Changing an antibody against a cupin domain

The target is a bacterial Cupin type-2 domain-containing protein: MTEGAMRLQAMATLLMENDRVRVWRYDFEPGAETGWHVHGHEYVITTLTDCALVLELPDGERRESFIPSGSAYSRPKGTEHNVINGGPAPMSFVEVELKDA

The starting antibody Fv, numbered sequentially along each chain, is: VH: EVQLQESGPSLVKPSQTLSLTCSVTGDSVSKKAWSWIRKFPGNKLEYMGYINRKGIAYYHPSLKSRISITRDTSKNQYYLQLNSVTTEDTATYYCARYSLKYWGQGTSVTVSS VL: DIVLTQSPATLSVTPGDSVSLSCRASQSVEDYLHWYQQKSHESPRLLIKYATKSISGIPSRFSGSGSGTDFTLSINSVETEDFGMYFCQQGDGYYSTFGGGTKLEIK

A model of the two together, with the target as the first chain:
């Protein structure tokens, strides 16, 4: 679905939420993206597949990053970007938002 | 070539509001994110905040109650306001594009009676 | 806030020497670590982005390495124009912090 400049959107599924965390699953077809966003919390990513990321940044630059399946990393509150599946295969990860106490 | 230039007062009295302007040429204020940074006496740098492409500003938590960053896209400018200044706000103030590749030359601000 | 500790505070060298400047983070910043040079009466100049990424227009004698908490800026064969302050910075947004700097000076 590239006809008419259709941007593929990542599928976000809420897995659970309590007063300390909110947990999402993201599924990306090749070329799918989250859209531009700012994270209101520190968050942890755990990868369910290999993830070939393309990140679009606030000053118009891009960076590529490859994260193997089964990896974890965190990003601070205030991270602002668009996340794109830059690889040829579907990718998935879990995002755990850490709410302020 | 992207160029940034700070302007504003060099002397501000305690308890007043510091107001600075950043004029941008060679790039579009409305299409990028833009930052304010300051350098204290003694070479200590502090990231103050930025305004994003949608005109929404984000601030370092230590300044959040006193700082405002705004823009005027028709003038290709963005602004810093810092309320209730004290002598501890004496610093050189820089505007910079979000990635911090392009900086203004800096403007020295003294807070003194 | 993530604290960045730069060492040494001052490094005195002769032009032609090769040097390494250290930046250590109080917790992992992965590769979100950037290096700047600032000479007297000038604004900071970006040297290295994301720990190791070269910047167009920066001499190749500048290189960065490290990840996580321990980072190094290397200058191969220091030139007279390289003397000044060097700062590291972590992060990309309003949560970002800077190190205290290393002064590179002529011996």

All structures and outcomes here are model predictions, untested by experiment.

Q: Heavy-chain Arg97 rests against the target's Asp59, and heavy-chain Ser99 hydrogen-bonds to it through both backbone and side chain. What do Arg97→Gly and Ser99→Asp do?

A: The variant is predicted to bind about as tightly as the starting design, which remains the incumbent. Gly97 makes no lasting contact, and Asp99 puts like charges close together. New packing elsewhere on the target's Pro58 and Asp59 may compensate.

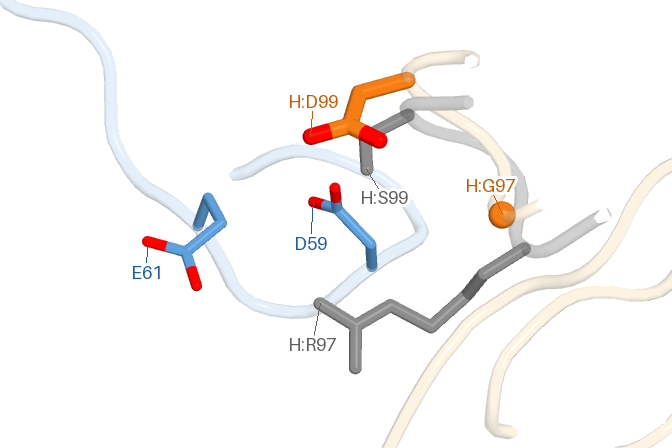
Heavy-chain Arg97→Gly and Ser99→Asp near Asp59 and Glu61, with old side chains gray, new ones orange and target residues blue. Each close-up shows one of several predicted models, with close polar atoms joined by dashes; the text counts only contacts that most of the models share.

Q: Heavy-chain Tyr50 hydrogen-bonds to the target's Glu80, while heavy-chain Tyr98 lies against the target's Pro58 and Asp59. What follows from Tyr50→His with Tyr98→Glu?

A: A much weaker binder is expected, and the pair is dropped. No reliable pose emerges. Trading a ring for an acid near Asp59 could be costly, but either change may be responsible.

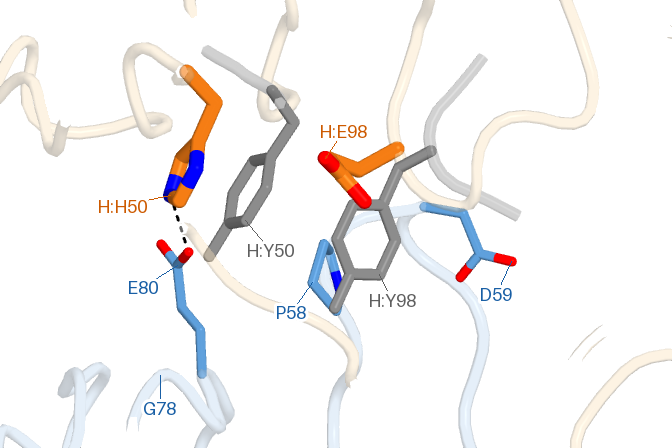
Heavy-chain Tyr50→His and Tyr98→Glu, with the target's Pro58, Asp59, Gly78 and Glu80.

Q: Light-chain Tyr50 packs against the target's Arg63. How does Tyr50→Leu fare?

A: It is predicted to bind far more weakly, so tyrosine stays. Leucine still touches Arg63, and the contacts alone do not explain the loss. A purely aliphatic side chain may be a poor partner for arginine's charged tip.

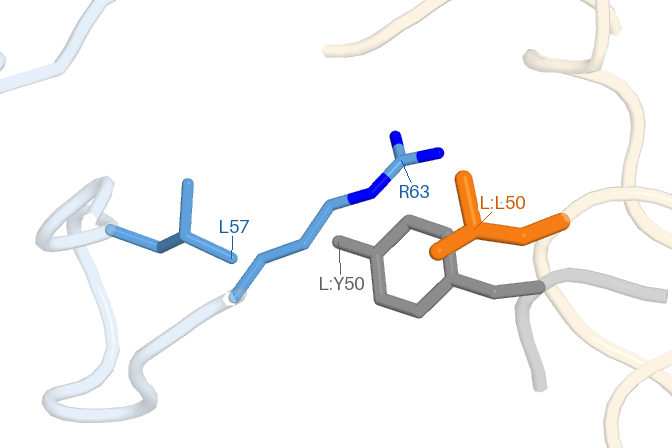
Light-chain Tyr50→Leu, with the target's Leu57 and Arg63.

Q: What about light-chain Tyr50→Phe, beside the target's Arg63, together with heavy-chain Ser99→Ala, at the serine bonded to the target's Asp59?

A: This variant is expected to be a weaker binder and is set aside. Phe50 still meets Arg63, but Ala99 merely touches Asp59, and light-chain Glu30 loses its salt bridge to the target's Arg75. Each change removes a hydroxyl beside a charged residue, and either could matter.

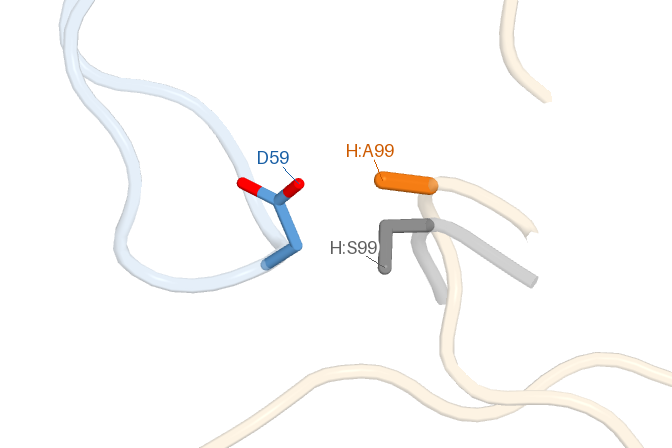
Heavy-chain Ser99→Ala beside the target's Asp59.

Q: Light-chain Tyr95 leans on the target's Pro76. What happens with Tyr95→Gln?

A: The variant is predicted to bind more tightly and becomes the incumbent. Gln95 hydrogen-bonds to the backbone of the target's Lys77. A flexible amide probably suits this loop's available backbone groups better than a bulky ring does.

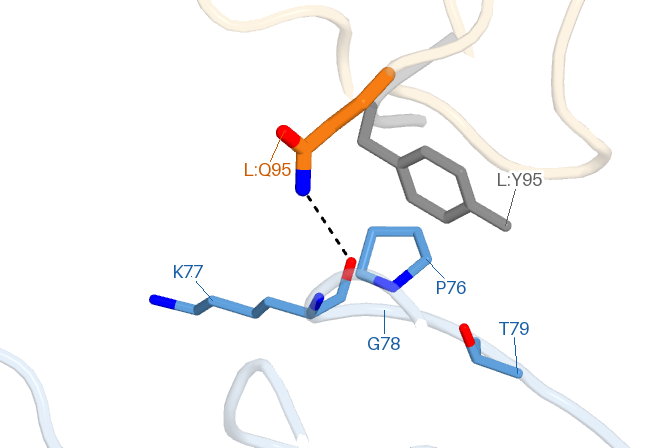
Light-chain Tyr95→Gln, with the target's Pro76, Lys77, Gly78 and Thr79.

Q: Heavy-chain Tyr58 contacts the target's Val38, and light-chain Tyr50 contacts the target's Arg63. With Gln95 in place, what do Tyr58→Phe and Tyr50→Asp bring?

A: The result is expected to be a stronger binder, and both changes carry forward. Phe58 keeps the Val38 contact, while Asp50 forms a salt bridge with Arg63. Bridges also appear from heavy-chain Lys101 to the target's Glu61 and from light-chain Asp92 to the target's Arg75. Better charge pairing is a plausible reason, though neither change is tested alone.

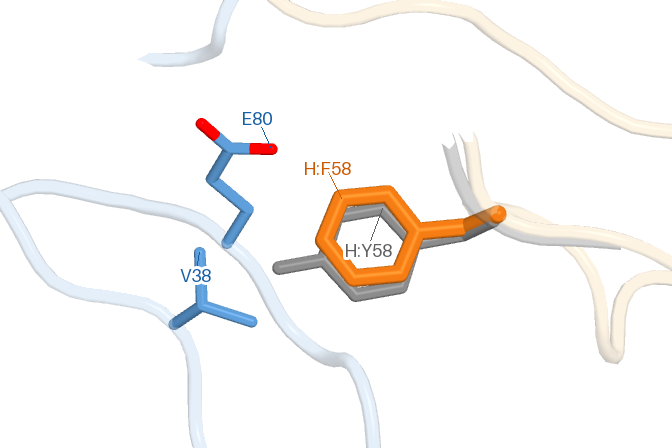
Heavy-chain Tyr58→Phe, with the target's Val38 and Glu80.

Q: Light-chain Tyr32 now hydrogen-bonds to the target's Arg63 and packs against both it and the target's Arg75. What does Tyr32→Asp do?

A: Predicted binding is essentially unchanged, and the incumbent stands. Asp32 forms a salt bridge with Arg63 but gives up Arg75. At the target's Glu80, a bridge from heavy-chain Arg53 replaces hydrogen bonds from heavy-chain Tyr50 and Asn52. The gains and losses seem to cancel.

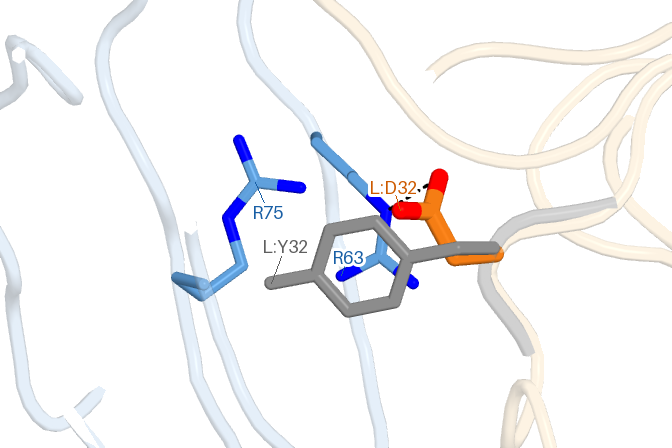
Light-chain Tyr32→Asp near the target's Arg63 and Arg75, with the old binder laid onto the new pose.

Q: Heavy-chain Tyr50 still bonds to the target's Glu80. How does Tyr50→His behave by itself?

A: It is predicted to bind more weakly and is not kept. His50 has no persistent contact with the target, probably because it lacks tyrosine's reach. The loss is smaller than when Tyr98→Glu accompanied it, hinting that the glutamate contributed, although the incumbent has since changed.

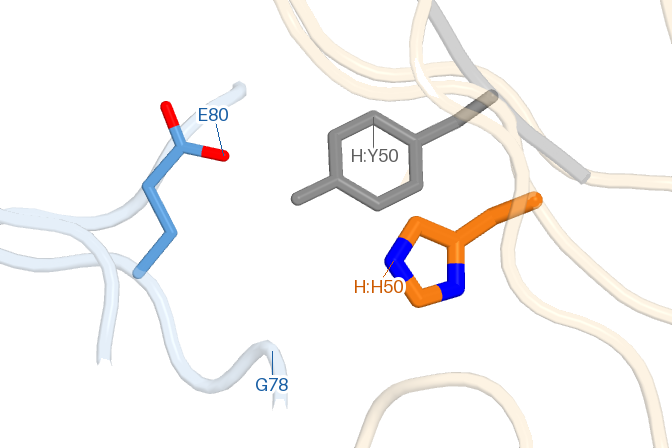
Heavy-chain Tyr50→His, with the target's Gly78 and Glu80.

Q: Heavy-chain Tyr98 sits on the target's Pro58 and Asp59, and light-chain Tyr94 on the target's Gly78. What comes of Tyr98→Asn with Tyr94→Pro?

A: The variant is expected to be a far weaker binder and is discarded. Its pose is too uncertain to interpret. Two packing rings disappear, and proline may also distort its loop, so the cause stays open.

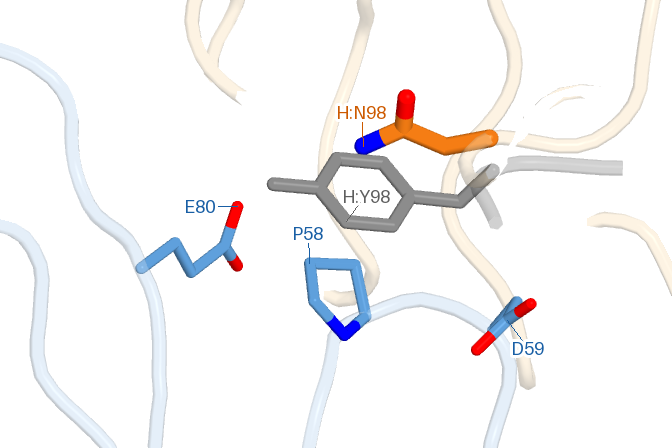
Heavy-chain Tyr98→Asn, with the target's Pro58, Asp59 and Glu80.

Q: Heavy-chain Tyr98 and Ser99 both engage the target's Pro58–Asp59 loop. Suppose the changes are Tyr98→Ala and Ser99→Arg?

A: This pair is predicted to bind much more weakly, leaving the incumbent in place. Ala98 touches only Pro58. Arg99 packs on the target's Leu57 and forms salt bridges with its Asp59 and Glu61, but heavy-chain Arg97 loses the bridges it makes to those acids in the incumbent. One arginine apparently just displaces another, leaving the missing ring uncompensated.

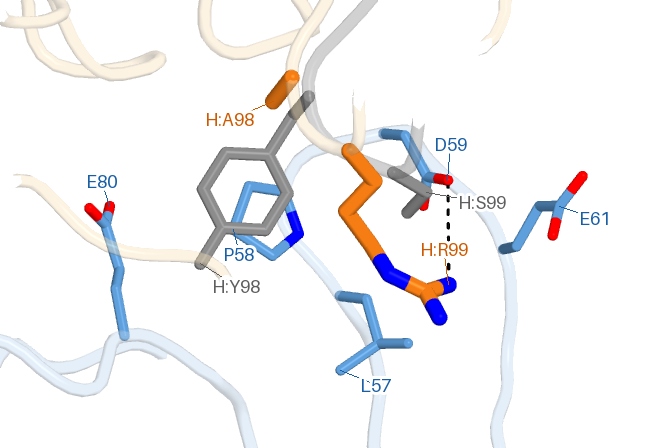
Heavy-chain Tyr98→Ala and Ser99→Arg, with the target's Leu57, Pro58, Asp59 and Glu61.

Q: Heavy-chain Arg97 pairs with the target's Asp59 and Glu61. Light-chain Glu30 touches the target's Tyr73 and pairs with its Arg75. What is the effect of Arg97→Glu and Glu30→Asp?

A: A considerably weaker binder is expected, and neither change is kept. Both new residues only graze the target, and heavy-chain Ser99 loses its bonds to Asp59. Since glycine at 97 is tolerated in an earlier pair, repulsion may matter more than the missing arginine. The shorter Asp30 could also contribute.

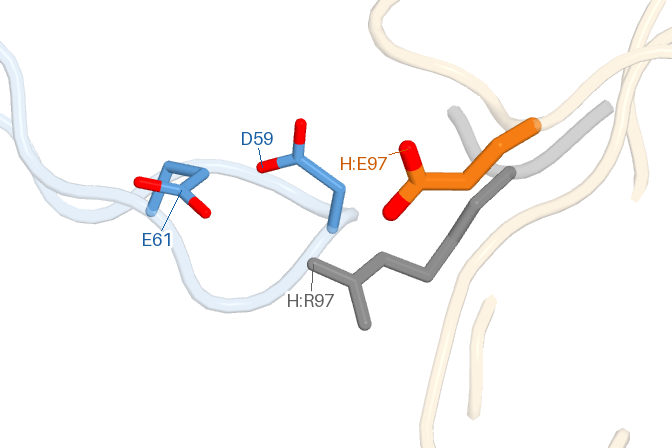
Heavy-chain Arg97→Glu, with the target's Asp59 and Glu61.

Q: Heavy-chain Ala33 touches the target's Pro58 and makes a backbone-to-backbone hydrogen bond with it, while heavy-chain Tyr98 packs on the same proline. How do Ala33→Leu and Tyr98→Leu turn out?

A: The variant is predicted to bind far more weakly and goes no further. The model cannot place it with confidence. Leu33 may crowd a close backbone approach, or Leu98 may substitute poorly for a flat ring.

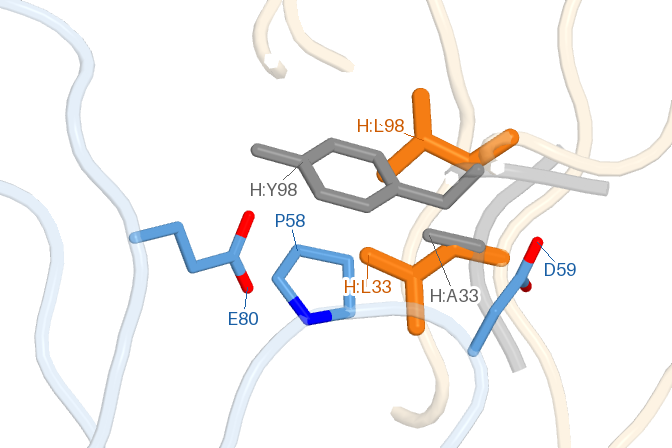
Heavy-chain Ala33→Leu and Tyr98→Leu, with the target's Pro58, Asp59 and Glu80.

Q: Heavy-chain Arg53 rests on the target's Trp36, and heavy-chain Tyr98 on the target's Pro58 and Asp59. What about Arg53→Lys with Tyr98→Phe?

A: Expected binding stays about level, so the incumbent remains. Both replacements preserve those contacts. Every variant without a ring at 98 fares much worse, which suggests that the ring matters more than its hydroxyl, though each carries another change too.

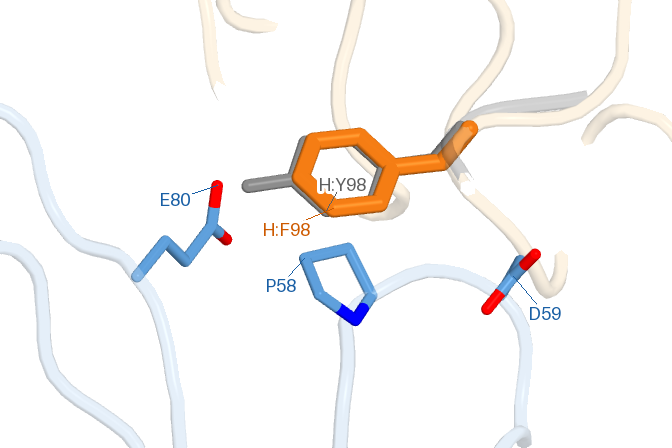
Heavy-chain Tyr98→Phe, with the target's Pro58, Asp59 and Glu80.

Q: Heavy-chain Lys32 touches the target's Asp59, and light-chain Asp50 pairs with the target's Arg63. What results from Lys32→Arg and Asp50→Tyr?

A: The variant is predicted to bind about equally well and is not adopted. Arg32 adds a hydrogen bond to the backbone of Asp59. Tyr50 packs on Arg63 without a salt bridge, and the bridges from heavy-chain Lys101 and light-chain Asp92 vanish. Either the new bond offsets these losses, or Asp50 offers little over tyrosine.

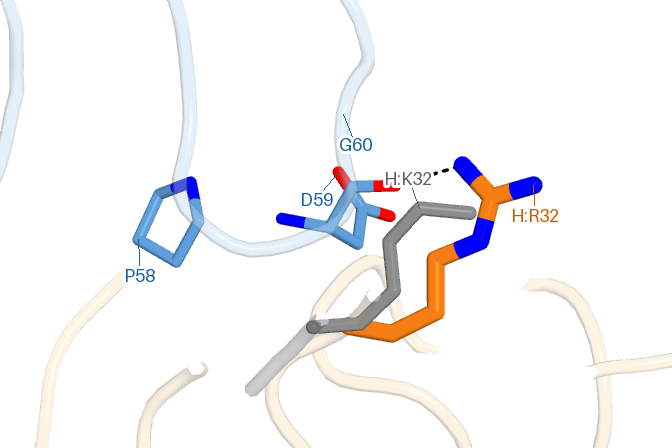
Heavy-chain Lys32→Arg, with the target's Pro58, Asp59 and Gly60.

Q: Light-chain Glu30 contacts the target's Tyr73 and Arg75, and light-chain Tyr32 its Arg63 and Arg75. Where do Glu30→Tyr and Tyr32→Met lead?

A: The variant is expected to be a stronger binder and becomes the incumbent. The pose shifts. Tyr30 lies across the target's Ile67, Pro68, Ser71, Ala72 and Tyr73 and hydrogen-bonds to the Ala72 backbone, while Met32 meets the target's Ser65, Ile67 and Tyr73. Heavy-chain Tyr50 switches to the backbone of the target's Gly78, and heavy-chain Arg53 pairs with the target's Glu80. Covering this partly hydrophobic patch probably outweighs Glu30's lost salt bridge, with the credit belonging to the pair.

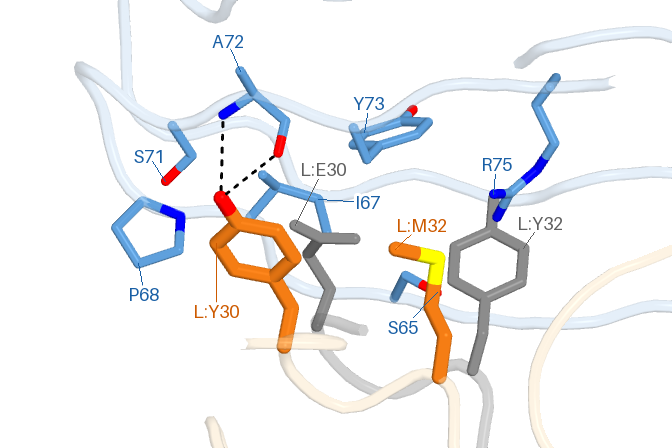
Light-chain Glu30→Tyr and Tyr32→Met near the target's Ser65, Ile67, Pro68, Ala72, Tyr73 and Arg75, with the old binder laid onto the new pose.

That variant is the best overall. It combines heavy-chain Tyr58→Phe with light-chain Glu30→Tyr, Tyr32→Met, Tyr50→Asp and Tyr95→Gln, has a confidently modelled interface, and is predicted to bind much more tightly than the start.

Its sequence is: VH: EVQLQESGPSLVKPSQTLSLTCSVTGDSVSKKAWSWIRKFPGNKLEYMGYINRKGIAFYHPSLKSRISITRDTSKNQYYLQLNSVTTEDTATYYCARYSLKYWGQGTSVTVSS VL: DIVLTQSPATLSVTPGDSVSLSCRASQSVYDMLHWYQQKSHESPRLLIKDATKSISGIPSRFSGSGSGTDFTLSINSVETEDFGMYFCQQGDGYQSTFGGGTKLEIK

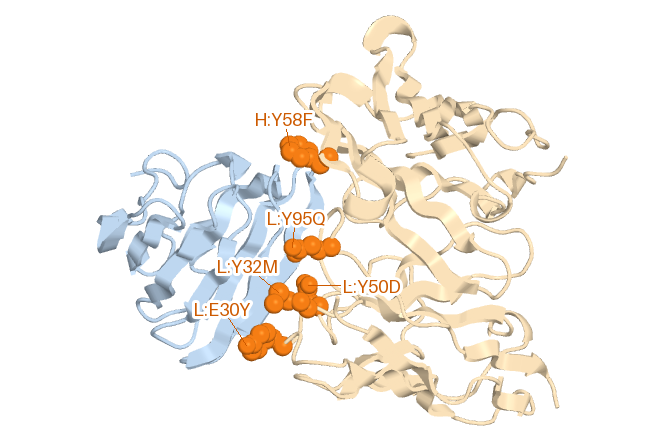
The final complex, with the target pale blue, the binder pale orange and side chains that differ from the start as orange spheres.

Around the target's Pro58, Asp59 and Glu61, the predictions favor an aromatic ring at heavy-chain 98. The best design surrounds it with small heavy-chain Ala33, hydrogen-bonding Ser99 and positive Arg97 and Lys101. Along the target's Pro76 to Glu80, they favor tyrosine's reach at heavy-chain 50 and glutamine at light-chain 95.

In the light chain, the predictions favor Tyr30 with Met32 over the target's Ile67 and Tyr73. They accept aspartate or tyrosine at 50 beside the target's Arg63, and light-chain Asp92 pairs with the target's Arg63 and Arg75. They argue against leucine at light-chain 50 and histidine at heavy-chain 50. Less certainly, because these changes come in pairs, they discourage losing the ring at heavy-chain 98, enlarging heavy-chain 33 or putting an acid at heavy-chain 97.